# A nanobody against a Bacillota STAS-like domain-containing protein

The starting design is a nanobody that rests all three CDR loops against a largely helical, acidic face of its target, a STAS-like domain-containing protein from Bacillota.

Target: MKVVKLIFDKSQTRLAGFPYGETTYREQVKPIYDKISDENEQVKLVFPNQIEKVASSFVQGFFSELINSIGYEKIEERFIIESSNEKLTARIQENIY

Starting design: QVQLQESGGGLVQAGGSLRLSCAASGSTSSILRMGWYRQAPGKEREFVAGITRRGIPFYADSVKGRFTISRDNDTVYLQMNSLKPEDTAVYYCAAKVLSRARGRNPTTYWGQGTQVTVSS

In silico complex, binder last:
Amino acid sequence: MKVVKLIFDKSQTRLAGFPYGETTYREQVKPIYDKISDENEQVKLVFPNQIEKVASSFVQGFFSELINSIGYEKIEERFIIESSNEKLTARIQENIY
Amino acid sequence: QVQLQESGGGLVQAGGSLRLSCAASGSTSSILRMGWYRQAPGKEREFVAGITRRGIPFYADSVKGRFTISRDNDTVYLQMNSLKPEDTAVYYCAAKVLSRARGRNPTTYWGQGTQVTVSS
Repeated sequence: MKVVKLIFDKSQTRLAGFPYGETTYREQVKPIYDKISDENEQVKLVFPNQIEKVASSFVQGFFSELINSIGYEKIEERFIIESSNEKLTARIQENIY
Repeated sequence: QVQLQESGGGLVQAGGSLRLSCAASGSTSSILRMGWYRQAPGKEREFVAGITRRGIPFYADSVKGRFTISRDNDTVYLQMNSLKPEDTAVYYCAAKVLSRARGRNPTTYWGQGTQVTVSS
């Protein structure tokens, strides 16, 4: 399992915007993900504790390249989401769809 | 908590068409996506097609261009065209449901399955 601890400005408590999601994926996740040769190795995405809200637009931008390359089914198998609390984690997962 | 009822399976000649239906009932507001899987004798269950809660369809490569998934409220349809003997399987409707409580791994609810047989 690879762990990606997402980095945002410490003053940021809310994430929004489709392009911001895309950029975050490309800069922080893609370099790690693209080097994984084992198709079954999972990636844990850790949202830092100061993040209190994540808009659907951010989530959809973040996952857009993955959706196009490996599809919704494989995203569920390969990616684990962790955040400050279970309700936020569930909402992030919900917003992928 | 979610019940799924499939219909529309049967016997069809190669090159023919069938339309499967899957009606969801119960706590349907928590469904993230619905879809179809299939299992041929002696093989593992495999993904066929799905549709997200926003209505975005997605397909396995083996059925792209031949199958179309659609949704009307809590009922999902799979239009299967240009059927091949290799499509013969039990087709299962599935609903992926996300709980917001502790233990938030999605639960998959399955229908009973409907037999599709494609004769050559």

Numbering is sequential along each chain. Binder L32, R33, T52, R53 and R54 gather around target Y97, the last residue shown, while binder F58 lies against target Y72. Basic binder side chains form salt bridges with target E76 and E94.

Every structure and binding verdict here is computed, not measured. Each variant is made from the current lead and compared with it.

## R53K/K96D

Does R53K/K96D improve complementarity with the target?

Prediction: No, binding worsens. R53 in CDR2 pairs with target E94, and K96 in CDR3 with target E76. The variant cannot be placed reliably. Aspartate may repel that second glutamate, but neither swap is tested alone.

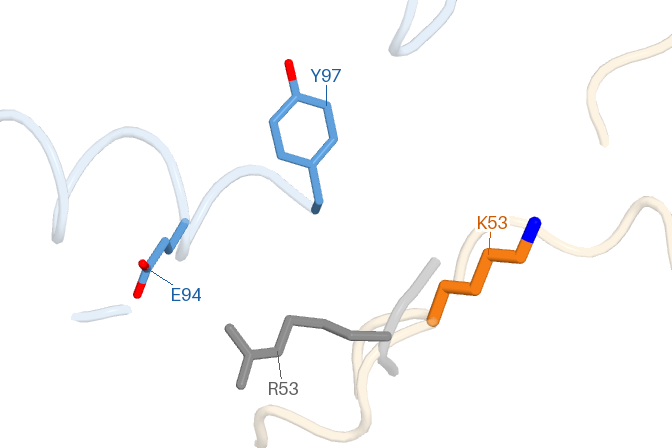
R53K beside target E94 and Y97, with the old side chain gray, the new one orange and target residues blue. These views use one predicted model apiece and draw its polar contacts as dashes; the description keeps to bonds found in a majority of the models.

## R54N

Would R54N outcompete the current lead?

Prediction: No, plausibly it would lose. R54 in CDR2 lies against target Y97 and hydrogen-bonds to its backbone. No dependable pose emerges with asparagine, which may lack the necessary reach or charge.

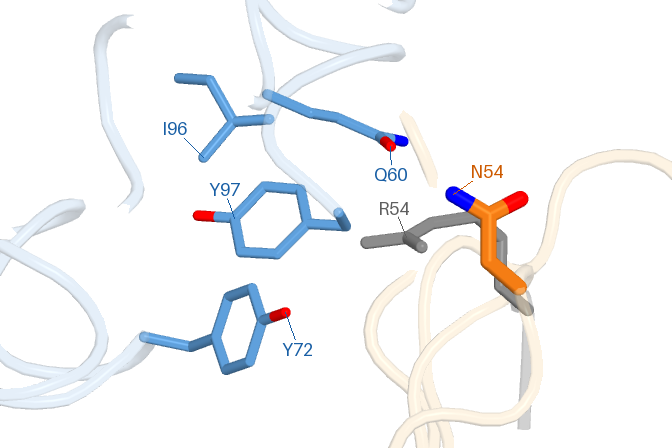
R54N with target Q60, Y72, I96 and Y97.

## R54F

Does R54F sacrifice binding strength?

Prediction: Yes, strength is sacrificed. The variant's placement is uncertain, but a phenyl ring cannot donate arginine's hydrogen bond to target Y97. Bulk alone seems insufficient here.

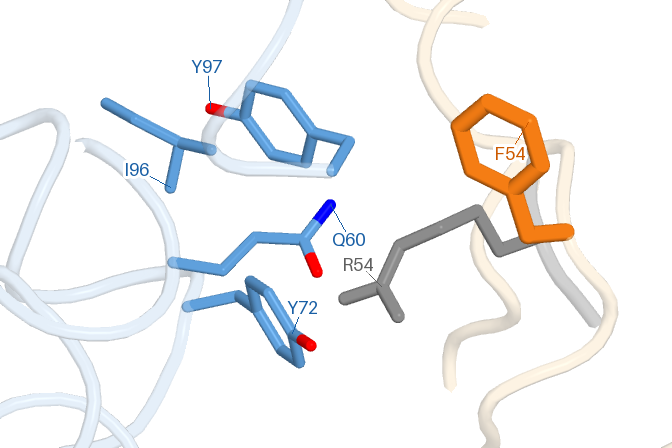
R54F laid onto the earlier pose, near target Q60, Y72, I96 and Y97.

## L32E

Does L32E bind more tightly or more loosely than the current lead?

Prediction: More loosely. L32 in CDR1 nestles against target E94 and Y97. The variant has no clear pose; plausibly, glutamate gives up nonpolar packing and brings two negative charges together.

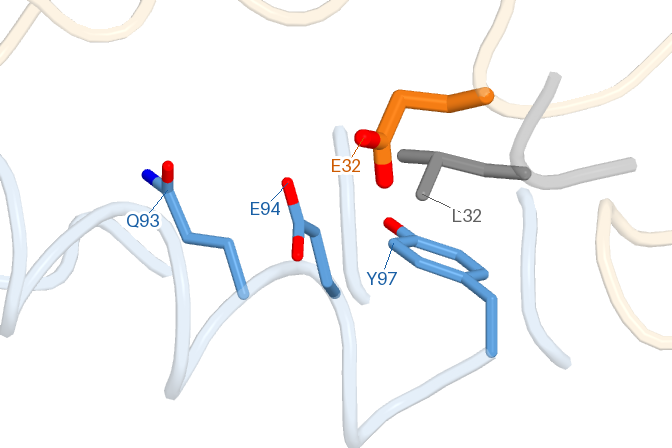
L32E beside target Q93, E94 and Y97.

## R33F/R54Q

If the current lead acquires R33F/R54Q, which way does binding move?

Prediction: Downward, most likely. R33 in CDR1 forms a salt bridge with target E76, and both arginines touch target Y97. The new arrangement is unresolved. Earlier results cast suspicion on losing binder R54, though R33F may contribute.

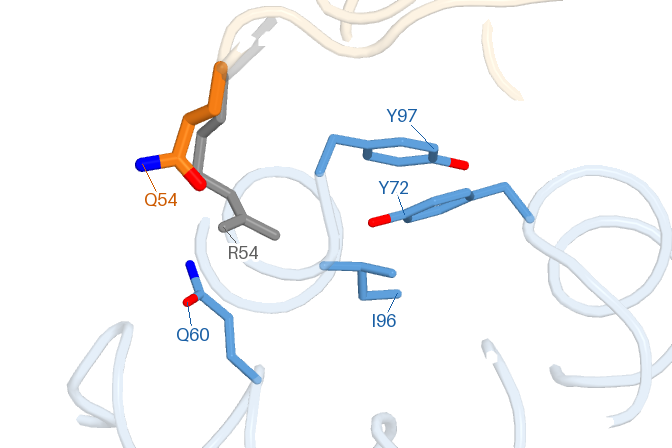
R54Q laid onto the earlier pose, near target Q60, Y72, I96 and Y97.

## R33Q

Does R33Q improve the fit to the target?

Prediction: No, binding is about unchanged. Glutamine still touches target Y97 but loses the salt bridge, and framework Y37 loses its hydrogen bond to target E73. New packing may compensate: binder I56 meets target Y72, and binder P106 meets target E76. The starting design remains the lead.

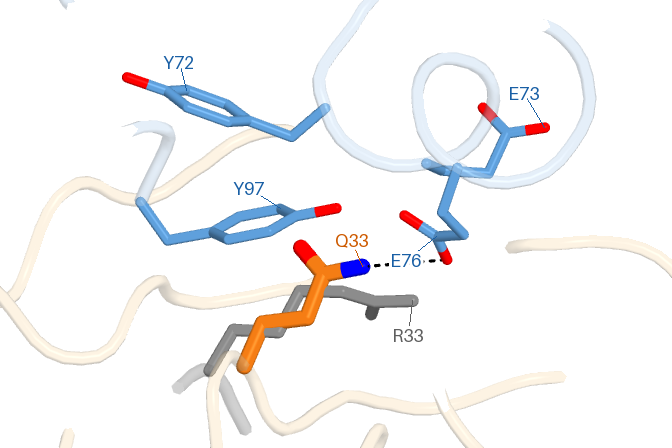
R33Q among target Y72, E73, E76 and Y97.

## R100Y/R104V

Would R100Y/R104V outcompete the current lead?

Prediction: Yes, plausibly it would. In CDR3, position 100 trades a salt bridge with target E94 for packing against target A90. Position 104, which only grazed target Q93, now hydrogen-bonds to it through its own backbone, and binder N105 bonds to the backbone of target E76. The loop may sit better, and both swaps carry forward.

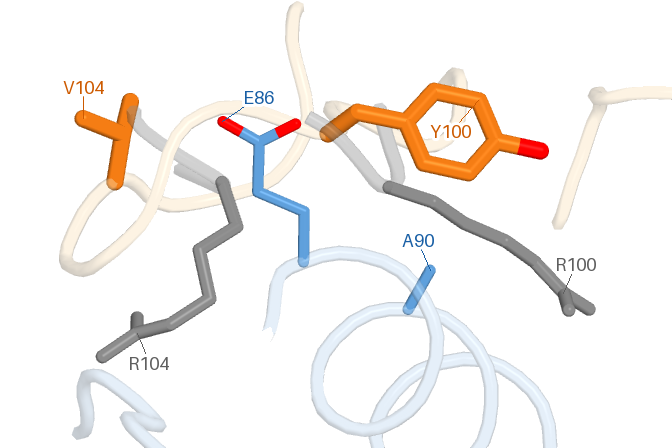
R100Y/R104V near target E86 and A90, with the old binder laid onto the new pose.

## F58L

Does F58L sacrifice binding strength?

Prediction: Yes, it does. F58 in CDR2 leans on target Y72. The variant yields no trustworthy pose, but the smaller leucine presumably cannot replace contact between aromatic rings.

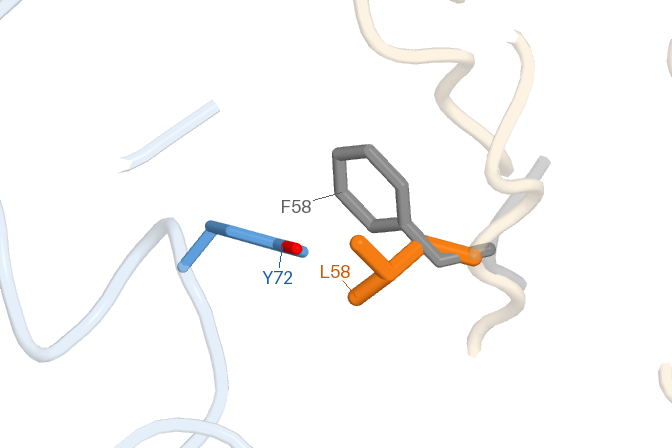
F58L beside target Y72.

## K96Y/L98Y

Does K96Y/L98Y hold the target more tightly or more loosely?

Prediction: More loosely, unfortunately. In CDR3, K96 pairs with target E76, while L98 covers target A90, Q93 and E94. The tyrosines merely brush the target, and binder N105 loses its bond to the backbone of target E76. The rings seem poor substitutes for charge and compact packing.

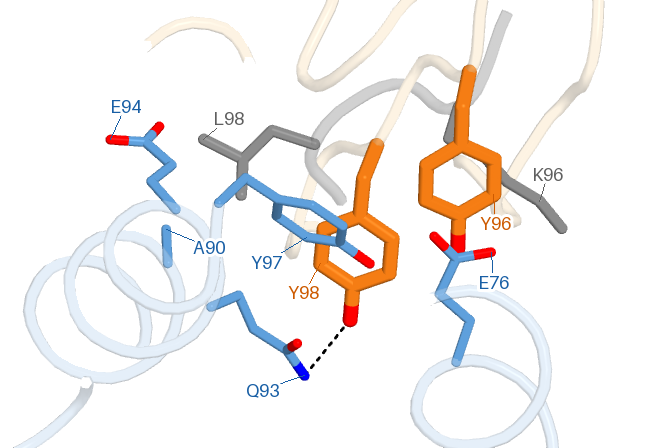
K96Y/L98Y with target E76, A90, Q93, E94 and Y97.

## R33I

If the current lead acquires R33I, where does binding go?

Prediction: Upward, most likely. Salt bridges with target E73 and E76 give way to isoleucine packed against target Y72 and Y97. Binder F47, I56 and F58 gain contacts, although binder Y37 and N105 lose hydrogen bonds. Since glutamine made little difference earlier, the gain probably reflects nonpolar fit more than charge removal. R33I is kept.

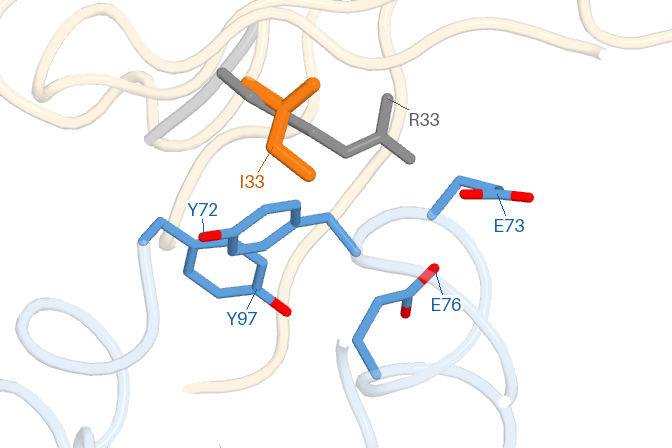
R33I among target Y72, E73, E76 and Y97.

## M34K/P106G

Does M34K/P106G improve complementarity?

Prediction: No, binding worsens sharply. M34 in CDR1 makes no lasting target contact, whereas P106 in CDR3 touches target E76 and Q93. With no reliable pose, explanations are tentative: lysine may disturb the nanobody's core, where position 34 usually points, and glycine may loosen CDR3.

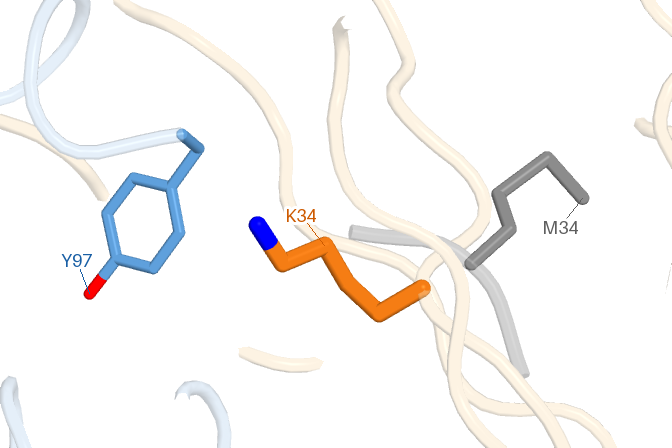
M34K laid onto the earlier pose, with target Y97.

## P106L

Would P106L outcompete the current lead?

Prediction: Yes, plausibly. Leucine keeps proline's contact with target E76 and reaches target Y97 in place of Q93. Binder Y37 and K96 gain a hydrogen bond and a salt bridge, respectively, with target E73, while some other contacts lapse. Nonpolar cover for the target tyrosine may explain the gain. P106L joins the lead.

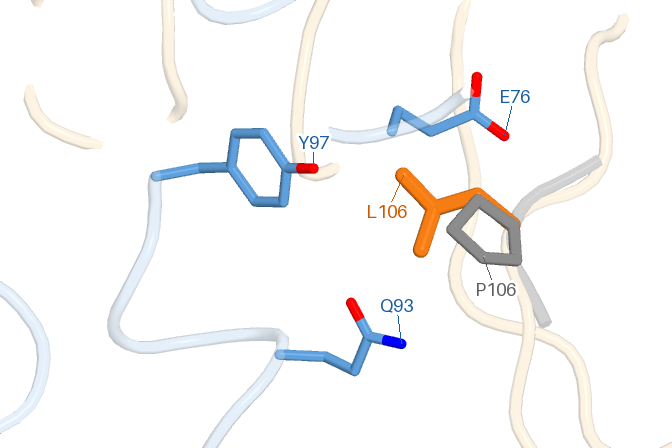
P106L beside target E76, Q93 and Y97.

## V97L/L98P/T108S

Does V97L/L98P/T108S sacrifice binding strength?

Prediction: No, strength improves. Of these CDR3 positions, only 98 steadily touches the target, and proline narrows its contacts to target A90. However, the backbone of binder S99 now bonds to target Q93, and binder N105 regains its bond to the backbone of target E76. Proline may shape the loop favorably, but no swap is isolated. All three carry forward.

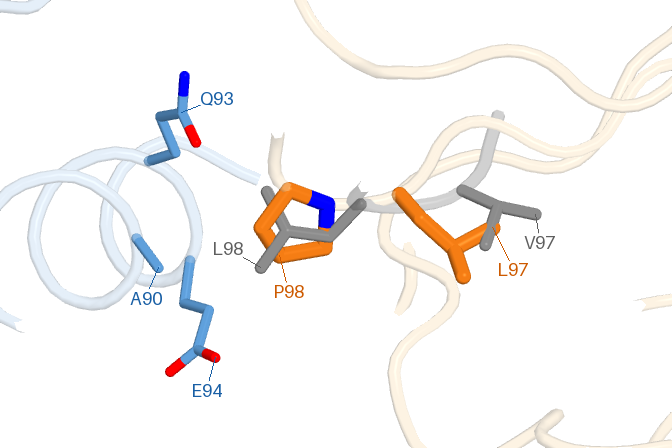
V97L and L98P with target A90, Q93 and E94.

## Y100V/N105R

Does Y100V/N105R bind more tightly or more loosely than the current lead?

Prediction: More tightly. In CDR3, valine surrenders most of tyrosine's packing against target E86 and A90. Arginine replaces asparagine's hydrogen bonds with a salt bridge to target E76 and packing against target E77, plausibly suiting this acidic patch. Binder G103 also gains a backbone-to-backbone hydrogen bond with target I81. The swaps are kept together.

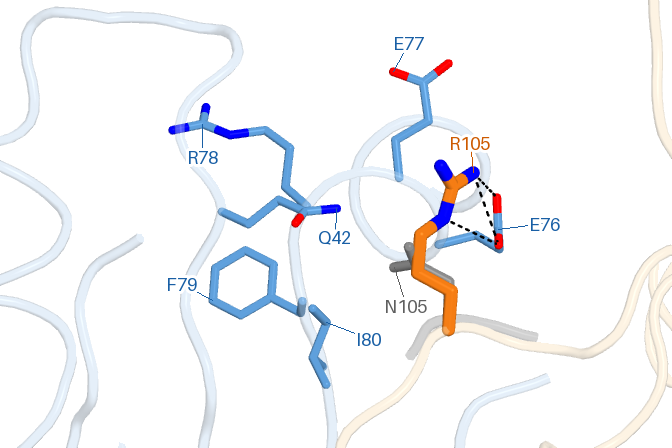
N105R with target Q42, E76, E77, R78, F79 and I80.

## R53K/F58L

Which way would binding move with R53K/F58L?

Prediction: Steeply downward, most likely. In CDR2, R53 by now only skims the target, as does its replacement, and L58 still touches target Y72 and E73. These contacts hardly explain so large a drop. Lost hydrogen bonds from binder R54 and S99 to target Y97 and Q93 may matter, and F58L alone was already unfavorable.

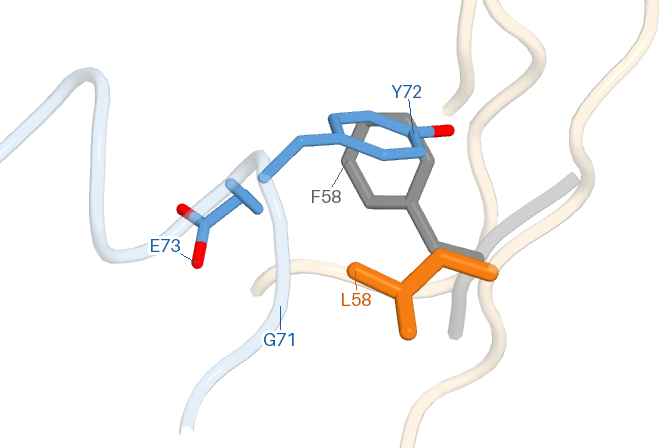
F58L beside target G71, Y72 and E73.

## I33L/R54E

Does I33L/R54E improve the fit at the interface?

Prediction: No, binding becomes far worse. Binder I33 and R54 both contact target Y97, and the variant has no convincing placement. Glutamate cannot donate arginine's hydrogen bond and may be repelled by the target's terminal carboxylate. The share owed to I33L is unknown.

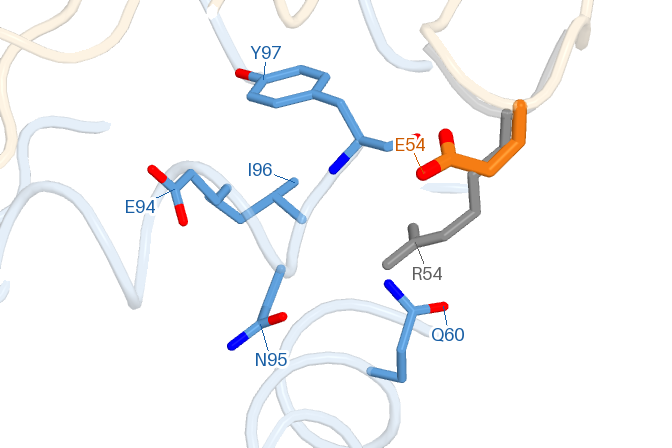
R54E laid onto the earlier pose, near target Q60, E94, N95, I96 and Y97.

## V104Q

Would V104Q outcompete the current lead?

Prediction: Plausibly not; they look evenly matched. Either residue at this CDR3 position only grazes target I80, I81 and Q93, which may explain the tolerance. Binder R102 gains contact with target S84, while binder I33 loses touch with target E76. The lead keeps valine.

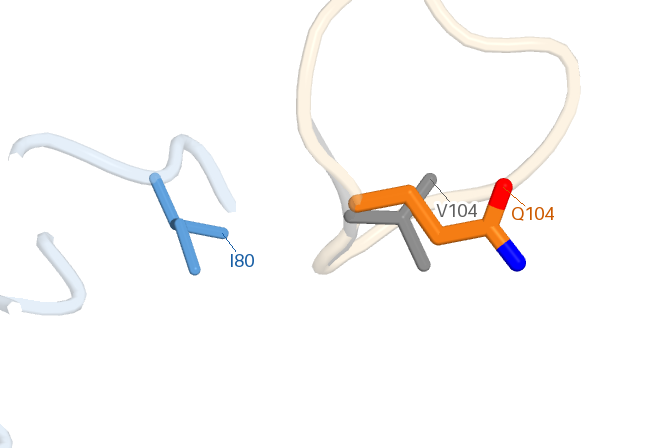
V104Q beside target I80.

## The final design and what the target wants

The best design is the lead reached with Y100V/N105R. It carries R33I/V97L/L98P/R100V/R104V/N105R/P106L/T108S relative to the start and is predicted to bind far better, with a confidently modelled interface.

Final design: QVQLQESGGGLVQAGGSLRLSCAASGSTSSILIMGWYRQAPGKEREFVAGITRRGIPFYADSVKGRFTISRDNDTVYLQMNSLKPEDTAVYYCAAKLPSVARGVRLTSYWGQGTQVTVSS

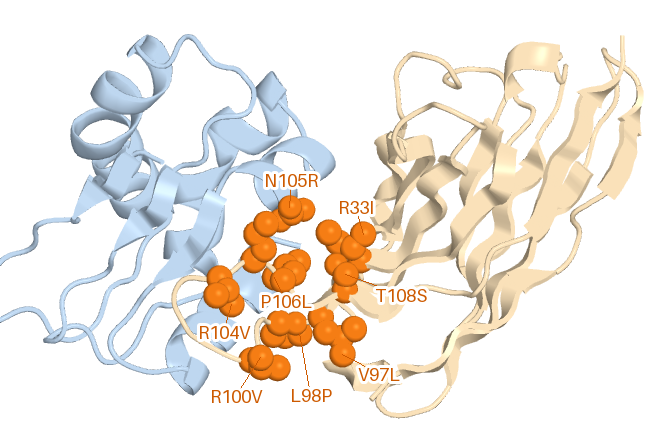
The final complex, with the target pale blue, the binder pale orange and side chains that differ from the start as orange spheres.

The predictions favor nonpolar packing around the target's Y72 and Y97. Binder L32, I33 and L106 surround target Y97, while binder I56 and aromatic F58 cover target Y72. Binder T52 and R54 supply hydrogen bonds to the backbone of target Y97.

They also favor positive side chains at binder 96 and 105, facing target E76, and a CDR3 shape that lets binder S99, R102 and G103 hydrogen-bond to target Q93, S83 and I81, respectively. Some salt bridges appear dispensable: those from binder 33 and 100 disappear as predicted binding improves.

The changes to avoid are replacing binder R54, shrinking F58 to leucine and placing an acid at 32. On the less direct evidence of combined swaps, the predictions also discourage replacing binder K96, putting tyrosine at 98, and pairing lysine at 34 with glycine at 106.